The target is a bacterial acylphosphatase: MATTRAHIVVSGRVQGVFYRYSAVEEATRLGLSGWVKNLRDGRVEAVAEGERDAVERFVEWCRRGPPSAHVEKLDVDWEAPTGEFRGFETRY

The starting nanobody, numbered sequentially along its chain: EVQLQASGGGLVQPGGSLRLSCAASGITISDYEMSWYRQAPGKQREVVATIYPFGLIKYQDSVEGRFTISRDMAKNTVYLQMNSLKPEDTAVYFCNAEGDGYPGENYWGQGTQVTVSS

Folding the sequences together gives this model.
């Protein structure tokens, strides 16, 4: 099973709609590690690392987000995994 | 306006138990990431337990199995049940609420001292 890492930036109405908390729940369900945070410019940034299939599913979840979100754009960069994270958590 | 009032600390022998309470006003705790942090003398503040708005719970490895975070929505209060206490659990414990906005709302309660000594 291949391990991969995605660096994700989400644009749209994505802050204040529980996007980060929903992302923690989904990534945890998928067994991923990494983090998610709100950016000053209104976007959400995440890094997700784990089994390739699980990371791909998380990216697809990010395109939709929680029910109250409106995702306008998703930017994804695929990166070499580092193994540096334990679990998936919010960042400030 | 927003207040987080932590209480329940005290002096206890190793193996003992304490229950901390964090009564919140000015926010609804189910909308916030609620955490307990602790800070021992000379150390940096560290997260101990977190409960997310949808109920997901995470613990620091050193306390998992011994501590339980919970909340009572009717009382708008978060609890930390601490069992099998060890001297290394000695610290000031703080309640924290983090909101889902930017700039993120971030509220801290006054600390409550927990001392575990023989």
């Amino acid at each position: 099973m291949a391990t991969t890492r995605a660096h994700i930036v989400v644009s749209g109405r994505v802050q204040g709609v529980f996007y980060r908390y929903s992302a923690v729940e989904e990534a945890t369900r998928l067994g991923l590690s990494g983090w998610v945070k709100n950016l000053r410019d209104g976007r959400v940034e995440a890094v997700a690392e784990g089994e390739r299939d699980a990371v791909e599913r998380f990216v697809e979840w990010c395109r939709r987000g929680p029910p109250s979100a409106h995702v306008e754009k998703l930017d994804v960069d695929w990166e070499a995994p580092t193994g540096e994270f334990r679990g998936f958590e919010t960042r400030y | 306006e927003v207040q987080l009032q932590a209480s329940g600390g005290g002096l206890v022998q190793p193996g003992g138990s304490l229950r901390l309470s964090c009564a919140a006003s000015g926010i609804t705790i189910s909308d916030y990431e609620m955490s307990w942090y602790r800070q021992a003398p000379g150390k940096q503040r560290e997260v101990v337990a977190t409960i997310y708005p949808f109920g997901l719970i995470k613990y620091q490895d050193s306390v998992e199995g011994r501590f339980t975070i919970s909340r009572d929505m009717a009382k708008n209060t978060v609890y930390l049940q601490m069992n099998s206490l060890k001297p290394e659990d000695t610290a000031v414990y703080f309640c924290n609420a983090e909101g889902d906005g930017y700039p993120g709302e971030n509220y801290w309660g006054q600390g409550t001292q927990v001392t575990v000594s023989s």

All structures and effects described here come from computation, and none has been measured in an experiment.

## Trial 1: Phe54Asn

Phe54, in the nanobody's CDR2, lies against the target's Phe18, Tyr21, Ser22 and Glu25. Swapping it for Asn is predicted to be very harmful, and no reliable binding pose emerges. A small polar amide probably cannot replace a ring that covers two target aromatics and the neighboring helix surface.

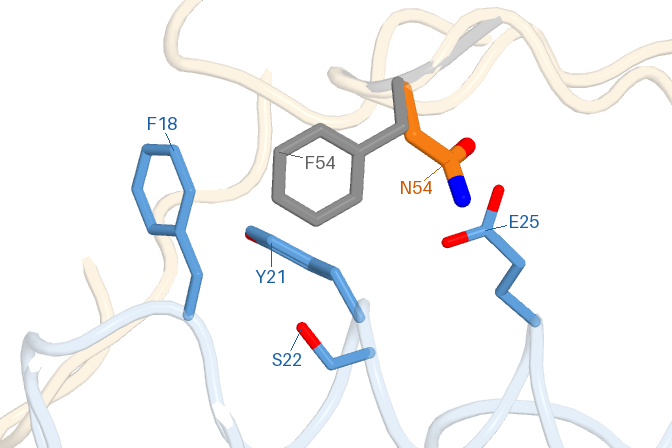
Phe54Asn laid onto the baseline pose, with the old side chain gray, the new one orange, and target Phe18, Tyr21, Ser22 and Glu25 blue. Here and below, any dashes link polar atoms that lie close in one sampled model; the text counts only contacts that most of the models share.

## Trial 2: Gly99Ser

Gly99 in CDR3 hydrogen bonds through its backbone to the target's Arg20 and Tyr21. With Ser here, the design ranks far lower and cannot be placed confidently on the target. Serine has the same backbone bonding groups, so the likely problem is a lack of room, or a loop shape that only glycine adopts easily.

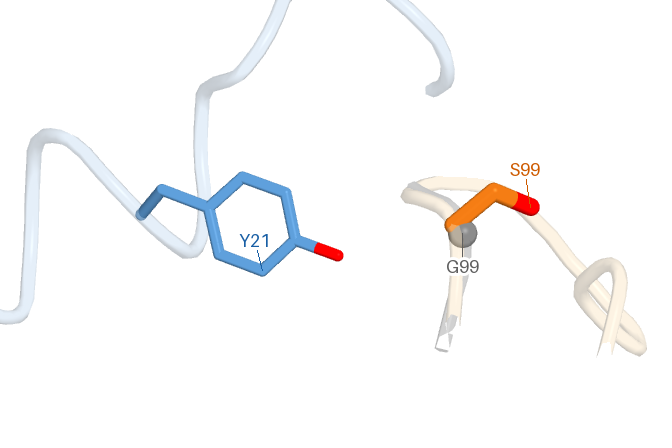
Gly99Ser beside target Tyr21.

## Trial 3: Leu56Lys and Asp100Tyr

Leu56 in CDR2 touches target Val24 and Thr28. Asp100 in CDR3 forms a salt bridge with target Arg20, hydrogen bonds to the backbone of Gly16, Val17 and Phe18, and lies against Phe18 and Tyr21.

Predicted affinity is much lower, with no dependable pose. Either swap could contribute, but I suspect Tyr100, since a bulky neutral ring is a poor substitute for a compact carboxylate held by so many polar partners.

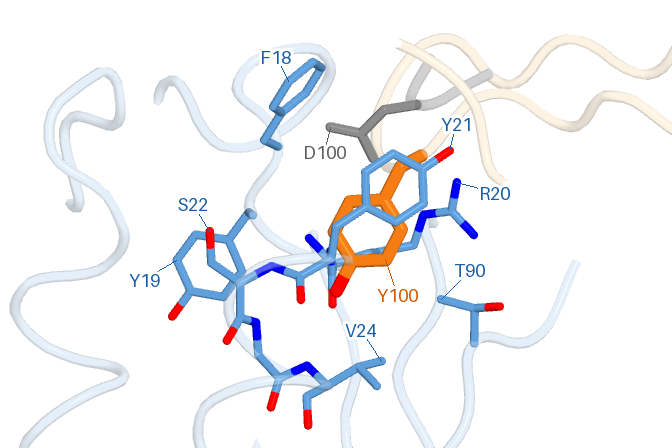
Asp100Tyr laid onto the baseline pose, near target Phe18, Arg20 and Tyr21.

## Trial 4: Gly99Ser and Tyr102Phe

Ser again replaces the glycine that bonds to target Arg20 and Tyr21, while CDR3's Tyr102, which rests on target Asn38, Leu39 and Arg40, loses its hydroxyl. The pair is predicted to diminish binding sharply and yields no convincing complex. Gly99Ser did that alone, so we learn little about the hydroxyl.

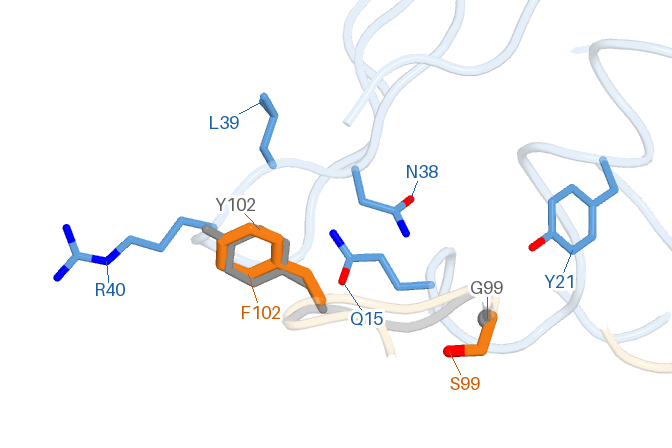
Tyr102Phe and Gly99Ser with target Tyr21, Asn38, Leu39 and Arg40.

## Trial 5: Tyr52Asn

Tyr52 in CDR2 contacts the target's Tyr21 and Val24. The Asn variant ranks far lower.

Asn52 still touches Tyr21 but no longer reaches Val24. The binder also loses the contacts from Asp31 to target Phe18, Glu33 to Thr90, and Phe54 to Glu25, although its Tyr102 gains a backbone hydrogen bond to target Gln15. These scattered losses suggest that the large side chain helps seat its neighbors.

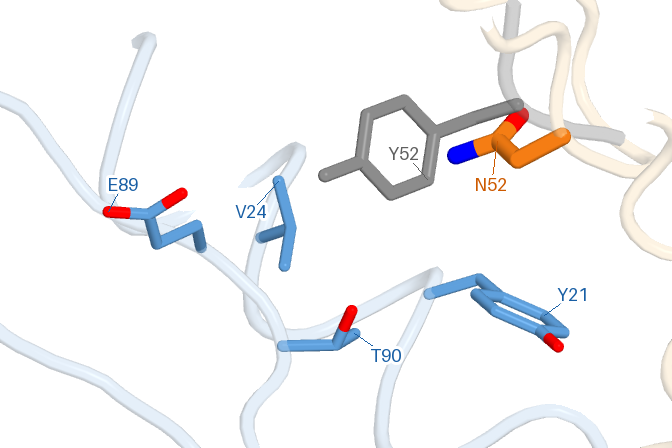
Tyr52Asn with target Tyr21, Val24, Glu89 and Thr90.

## Trial 6: Pro53Asn and Lys58Ile

Both positions are in CDR2. Pro53 sits against target Tyr21, and Lys58 hydrogen bonds to target Thr28 and the backbone of Phe88. Together the swaps are predicted to be very harmful, leaving the pose uncertain. Isoleucine cannot make those side-chain bonds, and removing proline may loosen the loop, but the two effects cannot be separated.

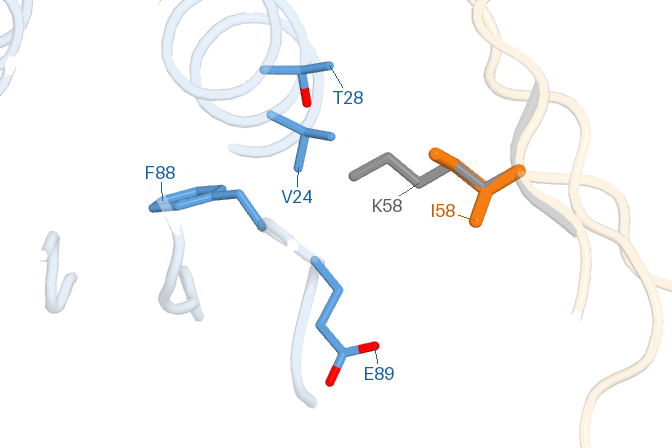
Lys58Ile laid onto the baseline pose, near target Thr28, Phe88 and Glu89.

## Trial 7: Tyr52Pro and Gly104Ala

Tyr52 covers target Tyr21 and Val24, whereas Gly104 in CDR3 has no persistent target contact. This variant ranks much lower and has no trustworthy pose. Proline removes the aromatic ring and may distort CDR2, which fits the earlier Asn52 result, though Ala104 could also play a part.

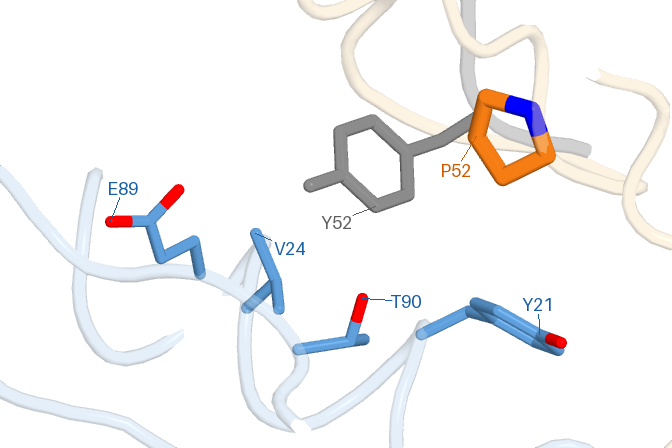
Tyr52Pro with target Tyr21, Val24, Glu89 and Thr90.

## Trial 8: Glu98Asn

Glu98 in CDR3 makes a salt bridge with target Arg20 and a backbone hydrogen bond to Tyr21. The swap is predicted to be harmless, ranking about level with the baseline, and is not carried forward.

Asn98 keeps the backbone bond and touches target Tyr92, which also gains a hydrogen bond from the binder's Glu33. The salt bridge thus looks dispensable, perhaps because the new contacts compensate or because the binder's Asp100 also pairs with Arg20.

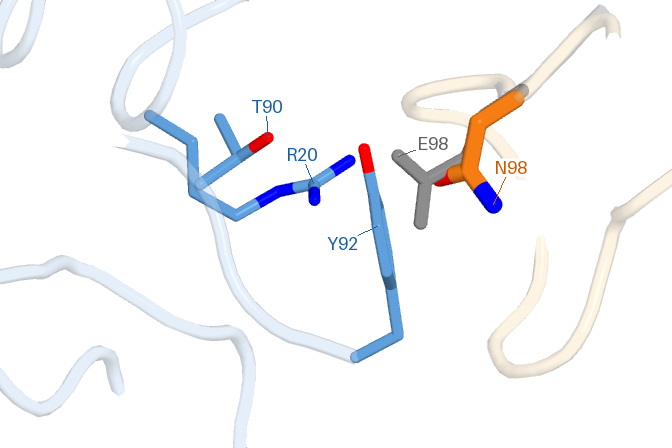
Glu98Asn with target Arg20, Thr90 and Tyr92.

## Trial 9: Asp31Gly and Gly101Ile

Asp31 in CDR1 touches target Phe18, and the backbone of Gly101 in CDR3 hydrogen bonds to target Asn38. Predicted affinity is far lower, and the model settles on no clear pose. A lost Phe18 contact or a branched side chain straining CDR3 could each be responsible.

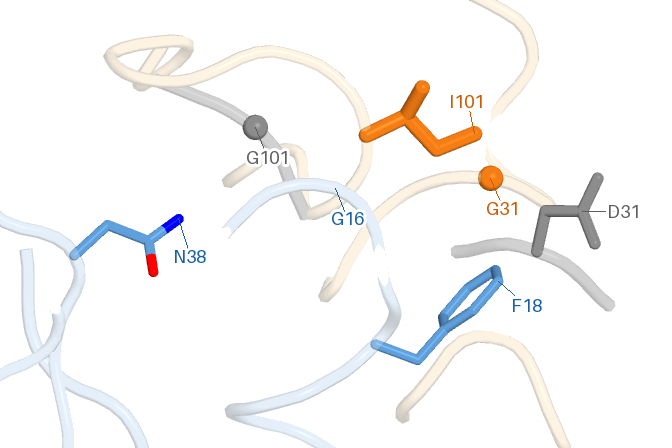
Gly101Ile and Asp31Gly with target Gly16, Phe18 and Asn38.

## Trial 10: Gly99Thr and Asp100Lys

These neighbors both engage target Arg20 and Tyr21, and Asp100 also bonds to the target loop from Gly16 to Phe18. Changing both is predicted to diminish binding greatly, with no credible pose remaining. Lysine would put a positive charge beside Arg20, and threonine adds bulk where even serine was poorly tolerated.

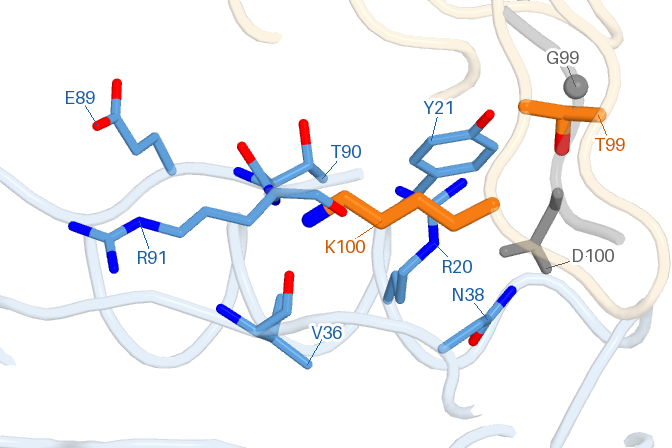
Asp100Lys and Gly99Thr laid onto the baseline pose, near target Arg20, Tyr21 and Asn38.

## Trial 11: Gly99Tyr and Asp100Leu

The same two residues facing target Arg20 and Tyr21 now become larger and more hydrophobic. The design ranks far lower, and its placement is unreliable. Leucine roughly resembles aspartate in shape but offers no side-chain hydrogen bonds or charge, while Tyr99 probably crowds the site.

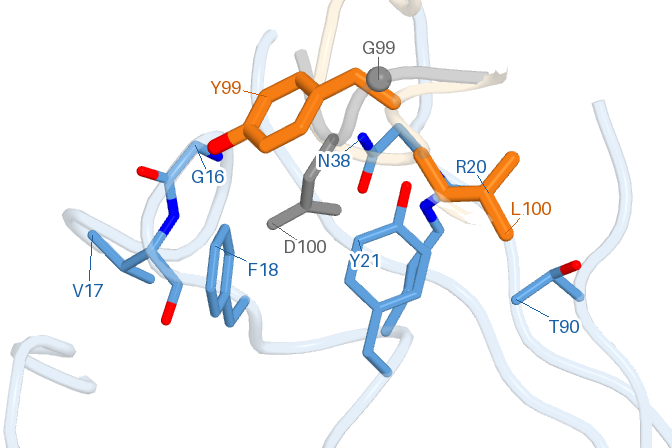
Asp100Leu and Gly99Tyr laid onto the baseline pose, near target Gly16, Val17, Phe18, Arg20 and Tyr21.

## Trial 12: Asp100Asn and Gly101Arg

Asp100, the partner of target Arg20 and the Gly16 loop, becomes an amide. Gly101, whose backbone bonds to target Asn38, gains a long basic side chain.

The combination is predicted to be very harmful and gives no well-defined complex. Asparagine keeps the size of aspartate but loses the charge and trades an acceptor for a donor, a likely mismatch with backbone NH groups. This trial alone cannot tell us what Arg101 does.

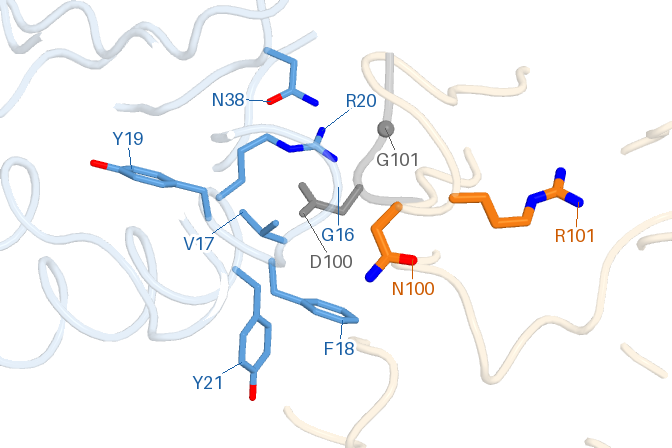
Asp100Asn and Gly101Arg with target Gly16, Val17, Phe18, Arg20 and Asn38.

## Trial 13: Leu56Val and Pro103Gly

Leu56 lies on target Val24 and Thr28, while Pro103 in CDR3 makes no lasting contact. Predicted affinity is much lower after these swaps.

Val56 touches target Val24 and Glu25 but loses Thr28, and Gly103 stays off the target. In CDR3, Asp100 rearranges its contacts with target Gly16, Gly101 loses its bond to Asn38, and Tyr102 gains one to Gln15. Shorter reach at position 56 or the shifted loop might explain the drop.

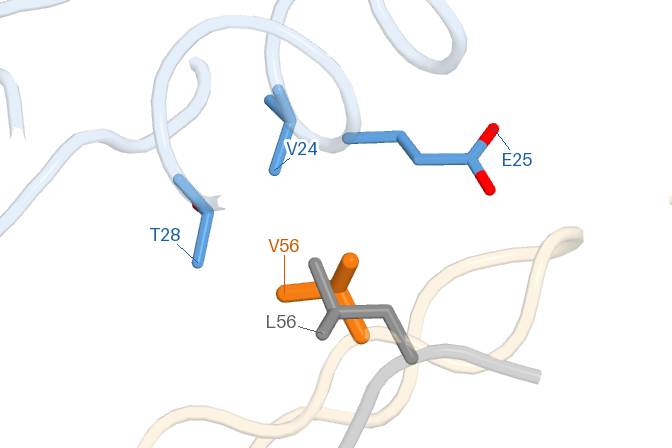
Leu56Val with target Val24, Glu25 and Thr28.

## Trial 14: Glu33Asp and Tyr52Asn

Glu33 in CDR1 touches target Tyr21 and hydrogen bonds to Thr90, and Tyr52 contacts Tyr21 and Val24. With both shortened, the design ranks far lower and lacks a reliable pose. Asn52 alone was already very costly but kept a pose, so the shorter Asp33 may add to the damage.

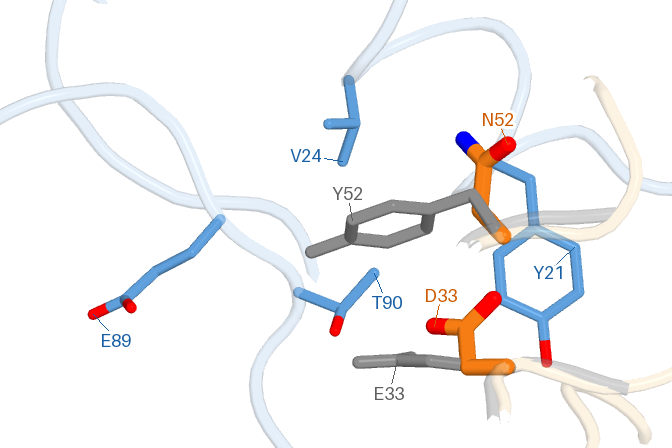
Tyr52Asn and Glu33Asp laid onto the baseline pose, near target Tyr21, Val24 and Thr90.

## Trial 15: Leu56Arg and Gly101Arg

Arginine replaces both Leu56, which touches target Val24 and Thr28, and Gly101, which bonds to target Asn38. The pair is predicted to boost binding, and this design becomes the baseline.

Arg56 keeps the Val24 contact and forms a salt bridge with target Glu25. Arg101 lies against target Gln15 and Gly16 in place of the Asn38 bond. The binder's Glu33 trades target Thr90 for a salt bridge with Arg20 and a hydrogen bond to Tyr21, and its Lys58 pairs with target Glu89. Binder Tyr52 loses Val24, and Phe54 loses Glu25.

Better charge pairing is a plausible explanation, though neither swap can take the credit alone. Since Arg101 is tolerated here, Asp100Asn becomes the likelier cause of the drop in trial 12.

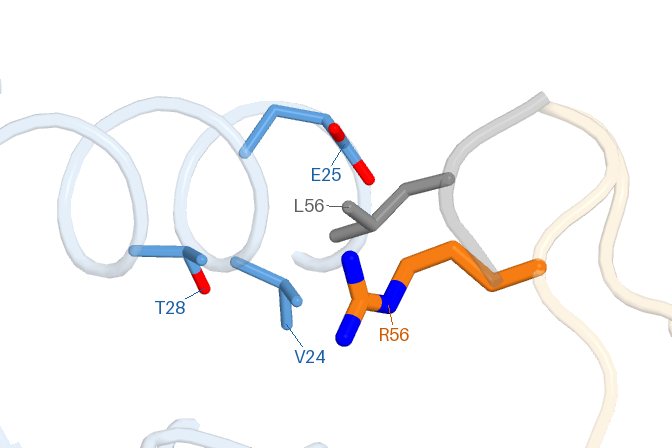
Leu56Arg with target Val24, Glu25 and Thr28.

## Trial 16: Tyr52Phe

In this baseline, Tyr52 touches target Tyr21, and the swap removes only its hydroxyl. It is predicted to be very harmful.

Phe52 still touches Tyr21, while binder Arg56 packs less against target Glu25 and Arg101 loses Gln15. These small changes do not really explain so large an effect, but the ring alone appears insufficient.

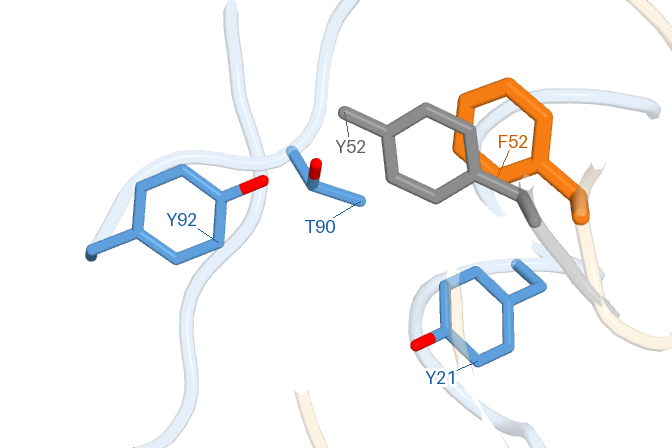
Tyr52Phe with target Tyr21, Thr90 and Tyr92.

## Trial 17: Asp100Arg

Asp100 still bonds to the target backbone from Gly16 to Phe18 and pairs with Arg20. With Arg in its place, predicted affinity is far lower and no dependable pose is found. This single swap isolates the position: a long cation probably neither fits the loop nor tolerates Arg20, consistent with the poor showing of every other Asp100 variant.

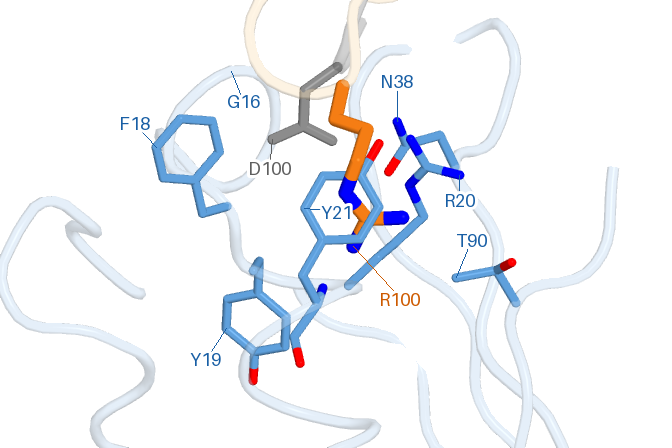
Asp100Arg laid onto the baseline pose, near target Gly16, Phe18, Arg20 and Tyr21.

## Trial 18: Asp31Trp and Arg56Tyr

Asp31 touches target Phe18, while Arg56 lies on target Val24 and pairs with Glu25. Making both aromatic is predicted to diminish binding severely, and the pose becomes uncertain. Tyrosine cannot keep the salt bridge, and tryptophan may be too large beside Phe18, so either could be at fault.

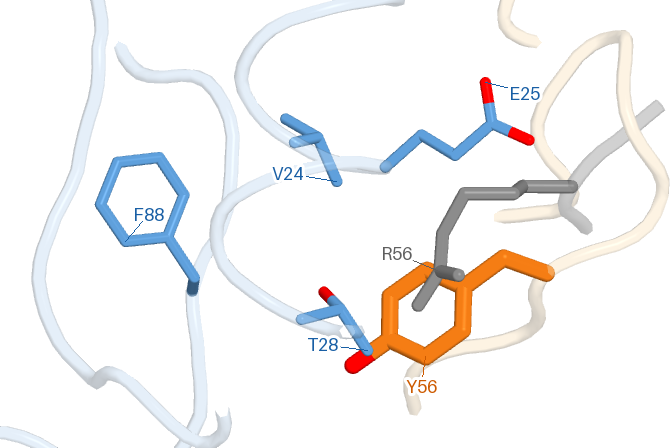
Arg56Tyr with target Val24, Glu25, Thr28 and Phe88.

## Trial 19: Pro103Gly

Pro103 only grazes target Arg40 in this baseline. The swap is predicted to be helpful and is kept.

Gly103 has no steady contact of its own. Binder Tyr52 gains a hydrogen bond to target Tyr92, and Arg56 packs less against Glu25. The benefit is probably indirect, with a more flexible CDR3 letting the interface settle. The same swap was part of trial 13, so that loss may reflect Val56 or the absence of the two arginines.

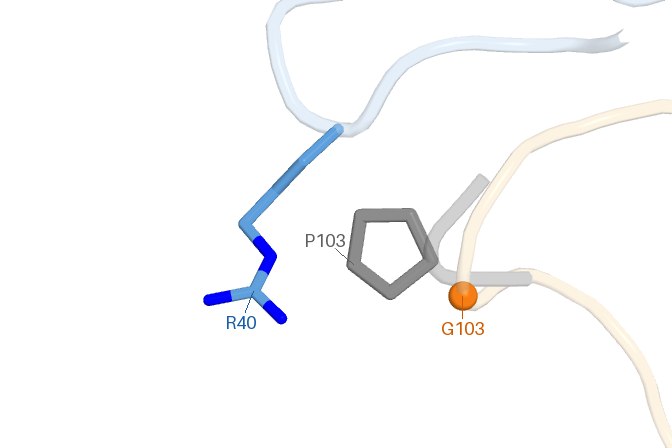
Pro103Gly near target Arg40.

## What this target wants

The best design carries Leu56Arg, Gly101Arg and Pro103Gly. It ranks far higher than the start and has a confidently predicted interface: EVQLQASGGGLVQPGGSLRLSCAASGITISDYEMSWYRQAPGKQREVVATIYPFGRIKYQDSVEGRFTISRDMAKNTVYLQMNSLKPEDTAVYFCNAEGDRYGGENYWGQGTQVTVSS

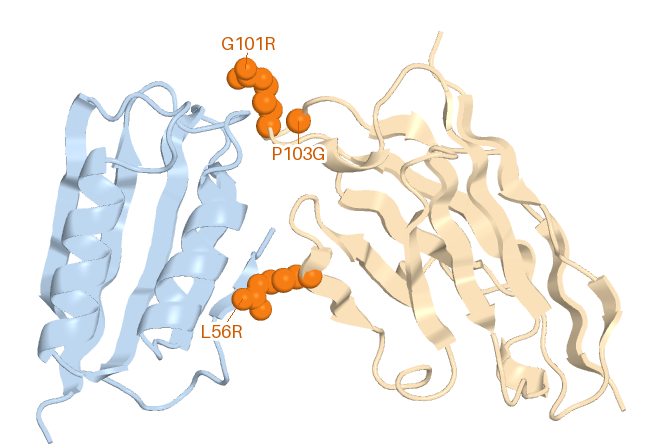
The final complex, with the target pale blue, the binder pale orange and the changed side chains as orange spheres.

The predictions favor a small acidic anchor at binder position 100, where Asp meets the target's Gly16 to Phe18 backbone and Arg20, with glycine just before it. On the target's Phe18 and Tyr21 patch, they favor Phe54 and Tyr52, whose hydroxyl reaches target Tyr92 in the final model. Binder Asp31 and Pro53 also cover this patch, and Tyr102 covers target Asn38 to Arg40, though none of these three was changed alone.

Around that core, the preferred design pairs long charged side chains with opposite charges: binder Glu33 with target Arg20, Arg56 with Glu25, and Lys58 with Glu89. It also has Arg101 against target Gln15 and Gly16, followed by a flexible Gly103. Binder position 98 appears to tolerate losing its charge.

The predictions argue against adding a side chain at position 99, putting neutral or positive residues at 100, shrinking the aromatics at 52 and 54, or removing the Tyr52 hydroxyl.